The starting design is an antibody Fv that sits against the Ribonuclease P protein component from Bacteria candidate phyla, with loops from both chains gathered around the target's N-terminal stretch.

Target sequence: MLQKRYRLPPRLFNYIYDKGKKFRNEYGMLIATSYSSDITPKFGFVVSKKIGDAPDRHRMTRLLRVIVHESIEEFDLKDNGYIYEYIAFRFCDDYHELKKSFQKLLKKSIEYEKSNTLDN

Starting design: VH: QVQLQQPGAELVKPGASVKMSCKASGYISTASFGTWVKQRPGQGLEWIGDIITNVGYTNYNEKFKSKATLTVDTSSSTAYMQLRSLTSEDSAVYYCARTPLNPTDDDTNLEYWGQGTSVTVSS VL: DIVLTQSPVSLAVSLGQRATISCRASESSYDDDDDWFYWYQQKPGQAPKLLIYRVSNLQSGIPARFSGSGSRTDFTLTIHPVEADDVATYYCQQEKGSSVTFGGGTKLEIK

The predicted pose of the binder on its target:
């Protein structure tokens, strides 16, 4: 579902965590940072063993990939120059609930991006 | 046709420092990873660390945190590694490599390699 | 610490035969539907060269007689048929988190 060109390389996870702006709610945390206009935006997911067993973690990660795929279109993110890391705090396999929660954080990050572009 | 240019050899004294370069020619995304690898004579490959070339963010192998410093000059497409407090154990060939970030889904990792800098530490 | 254990340390194979090189990782790199596992060839006096990326994908310009397989912690590089140009040392490599780890290498010779 989510094309591999939008996949965050493993070596960027620490960079985003260290340097990115964090947006959180009870379900998880989205971390975003401006990176490069030369590449497509990248999204990575951290669904640790704390969240559930392997089948549950895989199911949740697949839902997140579907949600990101839809969000790239819905919010016109194809060329924004940003990279993202999502860290799950709890298990959720309800598509609607997970999408609503994720997109709340994404909207906050987009608002932050616009505010900082105007200030700079 | 990316090529990574490294100096061929460095002869240095124990206790000194050496700084070696790795200059990219041809097109590579500014958002690539620069990686440094050590190889002693007759031995395998050891990862030293990497640097994200457009932002200068570094990751080090814990073994090399006190030995190596990685930097980048984005205006010249040149990555640098400095080795300090040199001993005979530091005599090795040091390779640079680059991981491009392409819009394609290849994820090729260490795709481009320099030919290596041979560092010899002798009194 | 992650350890990659290659076997054998060296092997000798007749021209035209199959060479099989194994690599076992102490931890899986599986993430996002991929294993982040790679194979490199190093000929004497030369820099390493990428052969196989993400387990089984053949790098551009590498002959089809090279193939990779495996998953999670157990991986294999296969060369069939072996040619004289394949005399080299072969390294596996894994990327997990921010760390890169190489195997100890496997030297291939023609017998």
């Amino acid at each position: 579902m989510l094309q591999k060109r939008y996949r965050l390389p493993p070596r960027l996870f620490n960079y985003i965590y260290d340097k990115g702006k964090k947006f959180r709610n009870e379900y998880g945390m989205l971390i975003a940072t401006s990176y490069s206009s030369d590449i497509t935006p990248k999204f990575g997911f951290v669904v640790s063993k704390k969240i559930g067993d392997a089948p549950d973690r895989h199911r949740m990660t697949r839902l997140l990939r579907v949600i990101v795929h839809e969000s790239i279109e819905e919010f016109d993110l194809k060329d924004n120059g940003y990279i993202y890391e999502y860290i799950a705090f709890r298990f959720c396999d309800d598509y609607h609930e997970l999408k609503k929660s994720f997109q709340k954080l994404l909207k906050k990050s987009i608002e932050y991006e616009k505010s900082n572009t105007l200030d700079n | 046709q990316v090529q990574l240019q490294q100096p061929g050899a460095e002869l240095v004294k124990p206790g000194a420092s050496v700084k070696m370069s790795c200059k990219a020619s041809g097109y590579i995304s500014t958002a690539s990873f620069g990686t440094w690898v050590k190889q002693r004579p007759g031995q395998g490959l050891e990862w030293i660390g990497d640097i994200i070339t457009n932002v200068g963010y570094t990751n080090y192998n814990e073994k090399f945190k006190s030995k190596a410093t990685l930097t980048v000059d984005t205006s010249s497409s040149t990555a640098y590694m400095q080795l300090r407090s040199l001993t005979s154990e530091d005599s090795a060939v040091y390779y640079c490599a680059r991981t491009p970030l392409n819009p394609t889904d290849d994820d090729t990792n260490l795709e481009y390699w320099g030919q290596g800098t041979s560092v010899t530490v002798s009194s | 610490d992650i350890v990659l254990t290659q076997s054998p340390v060296s092997l000798a194979v007749s021209l035209g035969q199959r060479a099989t090189i194994s690599c076992r990782a102490s931890e899986s790199s599986y993430d996002d539907d991929d294993d982040w596992f790679y194979w490199y060839q190093q000929k004497p006096g030369q820099a390493p060269k990428l052969l196989i990326y993400r387990v089984s994908n053949l790098q551009s310009g590498i002959p089809a007689r090279f193939s990779g397989s495996g998953s999670r912690t157990d991986f294999t590089l296969t060369i069939h048929p072996v040619e004289a140009d394949d005399v080299a040392t072969y390294y596996c490599q894994q990327e997990k988190g921010s760390s890169v780890t190489f195997g100890g290498g496997t030297k291939l010779e023609i017998k």

Residues are numbered sequentially along each chain, not by an antibody scheme. The structures, and every verdict on whether a swap helps, hurts or leaves binding alone, come from computation rather than measurement.

Target R11 lies between the antibody's chains, forming salt bridges with heavy-chain D50 and light-chain E95. Heavy-chain loops cover target L12, Y15 and Y35, while an acidic light-chain loop faces target K4, R7 and R65. Each step alters the best design so far, called the template.

## Step 1: Heavy-chain D107L

Heavy-chain D107 forms a salt bridge with target R7. With leucine in its place, the design ranks about the same, and the template stays as it is. The leucine only grazes target K4 and R7. Either the bridge contributes little, or new packing elsewhere, such as light-chain V100 against target R11, offsets its loss.

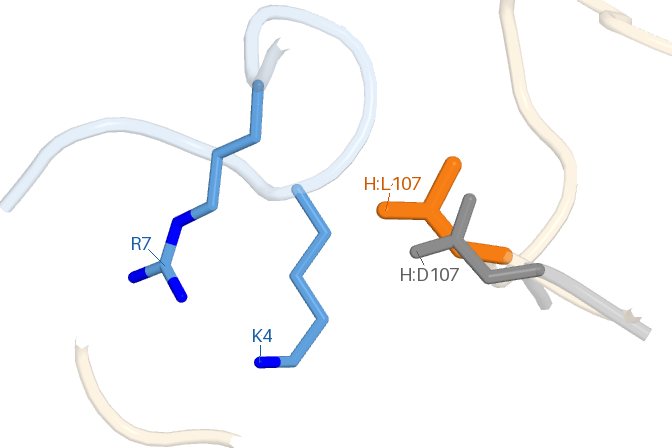
Heavy-chain D107L beside target K4 and R7, with the old side chain gray, the new one orange and target residues blue. The close-ups each come from a single predicted structure, whose polar contacts are dashed; the description keeps to bonds found in a majority of the models.

## Step 2: Heavy-chain P103K

Heavy-chain P103, which just brushes target R5, becomes lysine. The modelled interaction gets stronger, and the swap enters the template.

The lysine lies along target D38, I39 and T40 and forms a salt bridge with target D79. Its long, positively charged side chain probably suits this acidic patch, though removing proline may also let the loop settle differently.

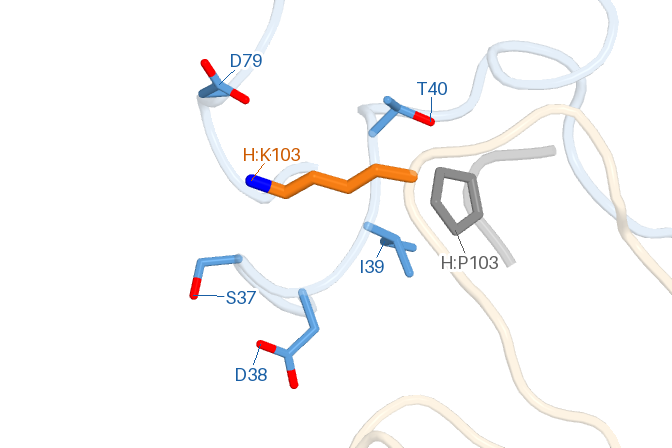
Heavy-chain P103K with target S37, D38, I39, T40 and D79.

## Step 3: Heavy-chain T104L

Next door, heavy-chain T104 has only glancing contact with target R5. Swapping it for leucine leaves the ranking essentially unchanged, so threonine stays. Leucine makes the same marginal contact, suggesting that extra hydrophobic surface has little to rest against here.

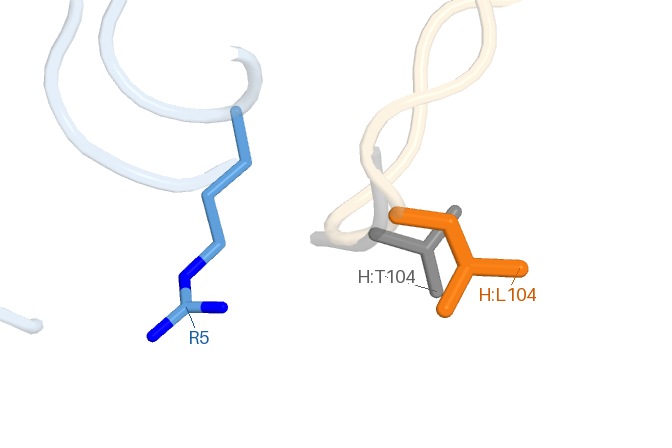
Heavy-chain T104L near target R5.

## Step 4: Heavy-chain N102W and light-chain S98Y

Both swaps introduce aromatic rings. Heavy-chain N102 skims target D38, I39, T40 and K42, while light-chain S98 hydrogen-bonds to target N14 and the backbone of target P10. The result is a large predicted loss, and neither swap is kept.

The tryptophan scarcely reaches target K42. The tyrosine rests against target R11 and keeps a bond to N14, but the P10 bond disappears, as does the bond from heavy-chain N59 to the target R11 backbone. Crowding is plausible, but the damage cannot be assigned to either swap alone.

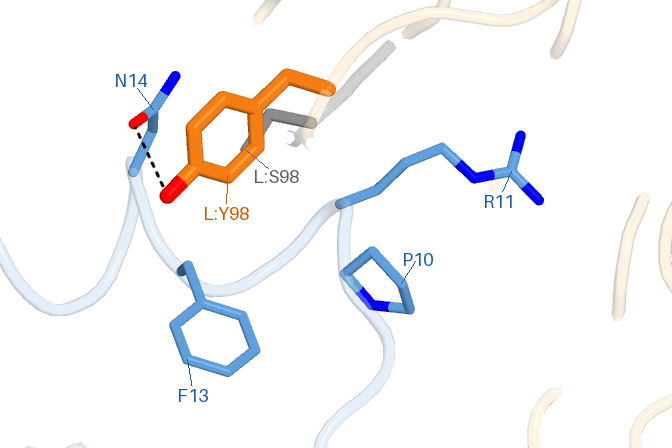
Light-chain S98Y with target P10, R11, F13 and N14.

## Step 5: Heavy-chain I52L

Heavy-chain I52 nestles against target L12, Y15 and Y35. When it becomes leucine, the modelled interface improves, giving a new template.

Leucine keeps target L12 and Y15 but lets go of Y35. Farther off, light-chain Y30 gains packing against target H58, and light-chain D32 against target R65. Moving the side chain's branch point may let the Fv sit more comfortably, although the local contacts do not explain the gain.

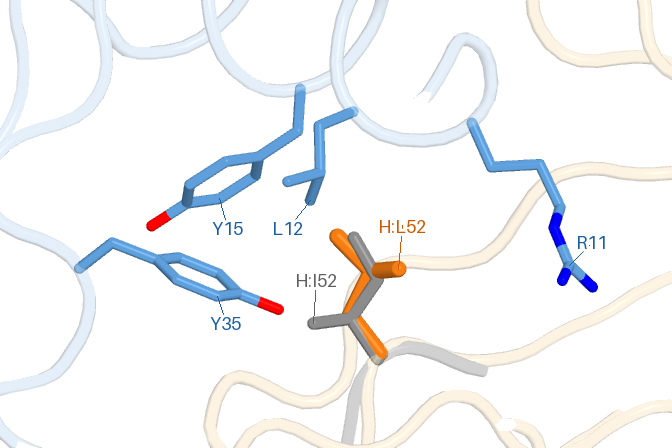
Heavy-chain I52L among target R11, L12, Y15 and Y35.

## Step 6: Light-chain S98N

In the current template, light-chain S98 touches target N14 and hydrogen-bonds to it. Asparagine brings no clear predicted gain or loss, and serine is retained.

The new side chain preserves those contacts and adds a bond to the target N14 backbone, while light-chain D32 loses its salt bridge with target R65. The site appears to tolerate another compact, neutral polar residue.

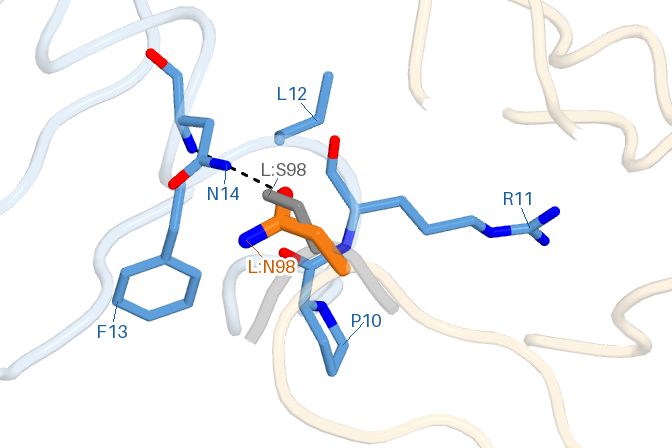
Light-chain S98N alongside target residues P10 through N14.

## Step 7: Heavy-chain F33Y and Y57R

Heavy-chain F33, which covers target P9, R11 and L12, gains a hydroxyl. Heavy-chain Y57, which lies across target N14, Y15, D18 and K19 and hydrogen-bonds to D18, becomes arginine. This variant ranks far lower and is dropped.

Its position on the target cannot be predicted reliably, so there are no new contacts to interpret. Disturbed aromatic packing at either site could be responsible.

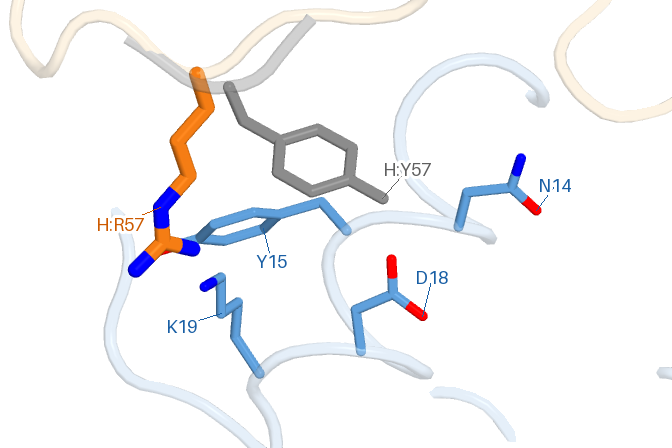
Heavy-chain Y57R, with the variant laid onto the template's pose, beside target N14, Y15, D18 and K19.

## Step 8: Heavy-chain Y57V

Now heavy-chain Y57 changes alone, with valine replacing the ring that spans the target surface from N14 to K19. The modelled interface deteriorates sharply, so the template keeps tyrosine.

Valine reaches only target Y15, giving up the other packing and the hydrogen bond to target D18. Heavy-chain N59 also loses its bond to the target R11 backbone. Tyrosine probably fits because it combines a broad, flat face with a polar tip.

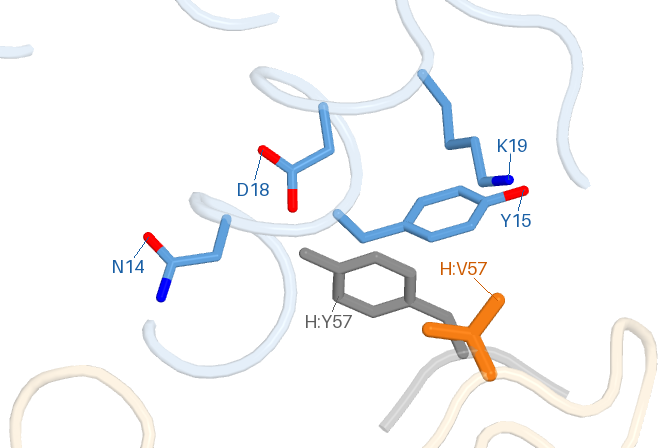
Heavy-chain Y57V with target N14, Y15, D18 and K19.

## Step 9: Heavy-chain L52M and light-chain D34L

Methionine replaces heavy-chain L52, which contacts target L12 and Y15. Leucine replaces light-chain D34, which forms salt bridges with target K4, R7 and R65. The modelled interaction gets weaker, and both swaps are left behind.

Methionine adds contact with target Y35, while the new light-chain leucine simply leans on target K4. Removing a negative charge from such basic surroundings is a likely cost, but its effect cannot be separated from the methionine's.

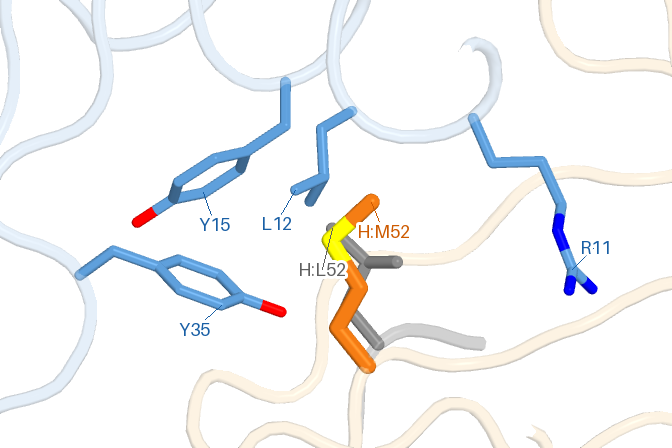
Heavy-chain L52M among target R11, L12, Y15 and Y35.

## Step 10: Heavy-chain F33W

This swap enlarges the ring of heavy-chain F33, seated against target P9, R11 and L12. A large predicted loss follows, and phenylalanine stays.

Tryptophan holds on to target R11 and L12 but misses P9. Heavy-chain D50 no longer packs against target R11, nor heavy-chain Y57 against target N14, although packing around target Y35 increases. The bigger ring may nudge its neighbours out of a close fit.

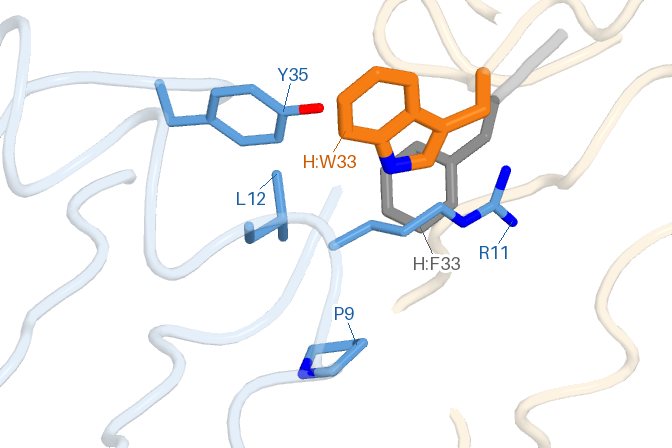
Heavy-chain F33W with target P9, R11, L12 and Y35.

## Step 11: Light-chain D32E and N57T

Light-chain D32, salt-bridged to target R62 and R65, lengthens to glutamate. Light-chain N57, which has no consistent contact with the target, becomes threonine. The design ranks higher, and both swaps join the template.

Glutamate trades those salt bridges for a hydrogen bond to target H58, and threonine lightly touches target K4. Light-chain S98 gains a backbone-to-backbone bond with target P10, while light-chain D34 loses its bridge to target K4. The loops may settle better overall, but these mixed changes offer no clear explanation, and neither swap can take sole credit.

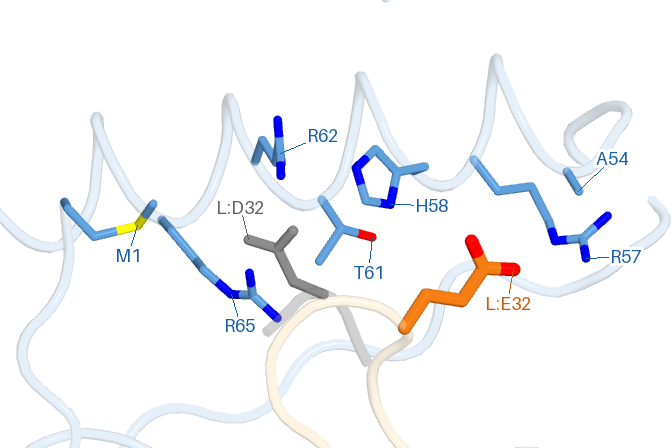
Light-chain D32E with nearby target residues, including H58, T61, R62 and R65.

## Step 12: Heavy-chain K103W

Heavy-chain K103 runs along target D38, I39 and T40 and pairs with target D79. With tryptophan there, the modelled interaction gets much weaker, so lysine remains.

The ring makes only faint contact with target R5, D38 and T40, and the salt bridge is gone. Together with the earlier proline, this suggests that the patch rewards flexible reach and positive charge, which bulk cannot replace.

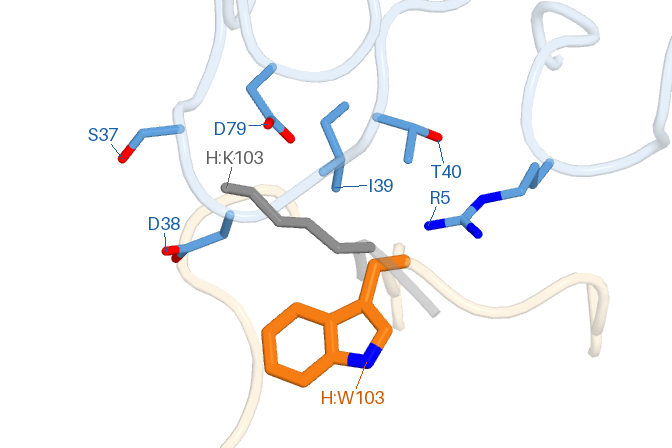
Heavy-chain K103W with target R5, S37, D38, I39, T40 and D79.

## Step 13: Light-chain D31L

Leucine replaces light-chain D31, a salt-bridge partner of target R65. The modelled interface holds about level, and the swap is not adopted. Leucine merely grazes target F45 and R65. The lost bridge seems dispensable, perhaps because neighbouring acidic residues still complement this basic surface.

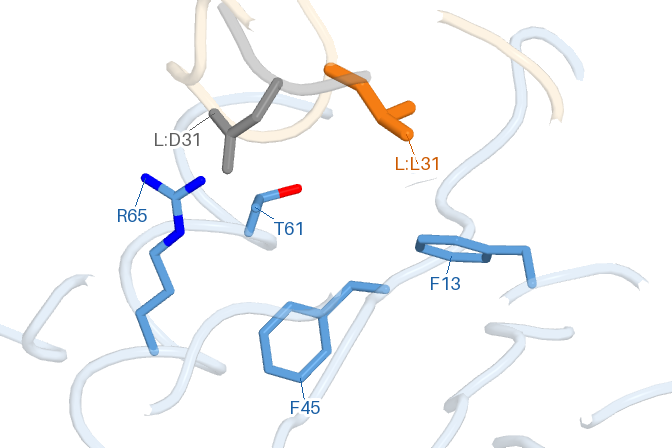
Light-chain D31L near target F13, F45, T61 and R65.

## Step 14: Light-chain S98D

Light-chain S98 now hydrogen-bonds to target N14 and, through both side chain and backbone, to the backbone of target P10. The aspartate variant ranks far lower, leaving the template unchanged.

Only the bond to target N14 survives, and heavy-chain N59 loses its bond to the target R11 backbone. Unlike serine or asparagine, a charged aspartate side chain cannot donate a hydrogen bond, and it probably sits poorly near backbone carbonyls. Tyrosine can donate one but may be too large.

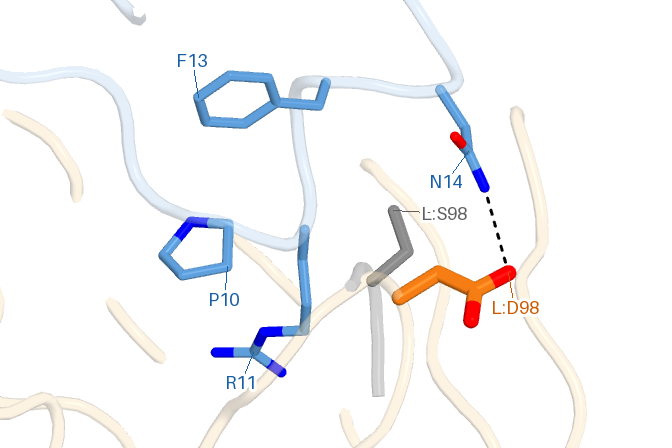
Light-chain S98D with target P10, R11, F13 and N14.

## The resulting design

The best design overall carries heavy-chain I52L and P103K with light-chain D32E and N57T. It ranks far higher than the start, and its interface is predicted with confidence.

Final design: VH: QVQLQQPGAELVKPGASVKMSCKASGYISTASFGTWVKQRPGQGLEWIGDILTNVGYTNYNEKFKSKATLTVDTSSSTAYMQLRSLTSEDSAVYYCARTPLNKTDDDTNLEYWGQGTSVTVSS VL: DIVLTQSPVSLAVSLGQRATISCRASESSYDEDDDWFYWYQQKPGQAPKLLIYRVSTLQSGIPARFSGSGSRTDFTLTIHPVEADDVATYYCQQEKGSSVTFGGGTKLEIK

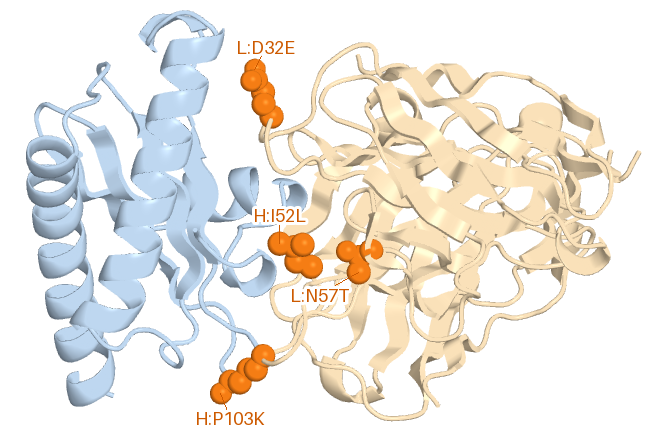
The whole final complex, with the target pale blue, the binder pale orange and side chains that differ from the start as orange spheres.

## What this target wants from a binder

The predicted interface centres on target R11, held by acidic heavy-chain D50 and light-chain E95 and by polar heavy-chain T35, T99 and N109. Beside it, light-chain W36 covers target R7 through P10. None of these binder residues was swapped, so their importance is inferred from contacts.

Around that centre, the predictions favor phenylalanine at heavy-chain 33, leucine at heavy-chain 52 against target L12 and Y15, and tyrosine at heavy-chain 57 reaching target D18. They also favor a long, positive side chain at heavy-chain 103 near target D79, and a small, neutral hydrogen-bond donor at light-chain 98. Light-chain E32 and T57 are supported as a pair. An acidic loop at light-chain 31 to 34 appears to suit the target's basic face, though not every salt bridge is needed.

The clearest things to avoid, by these predictions, are tryptophan at heavy-chain 33 or 103, a short side chain like valine at heavy-chain 57, and negative charge at light-chain 98.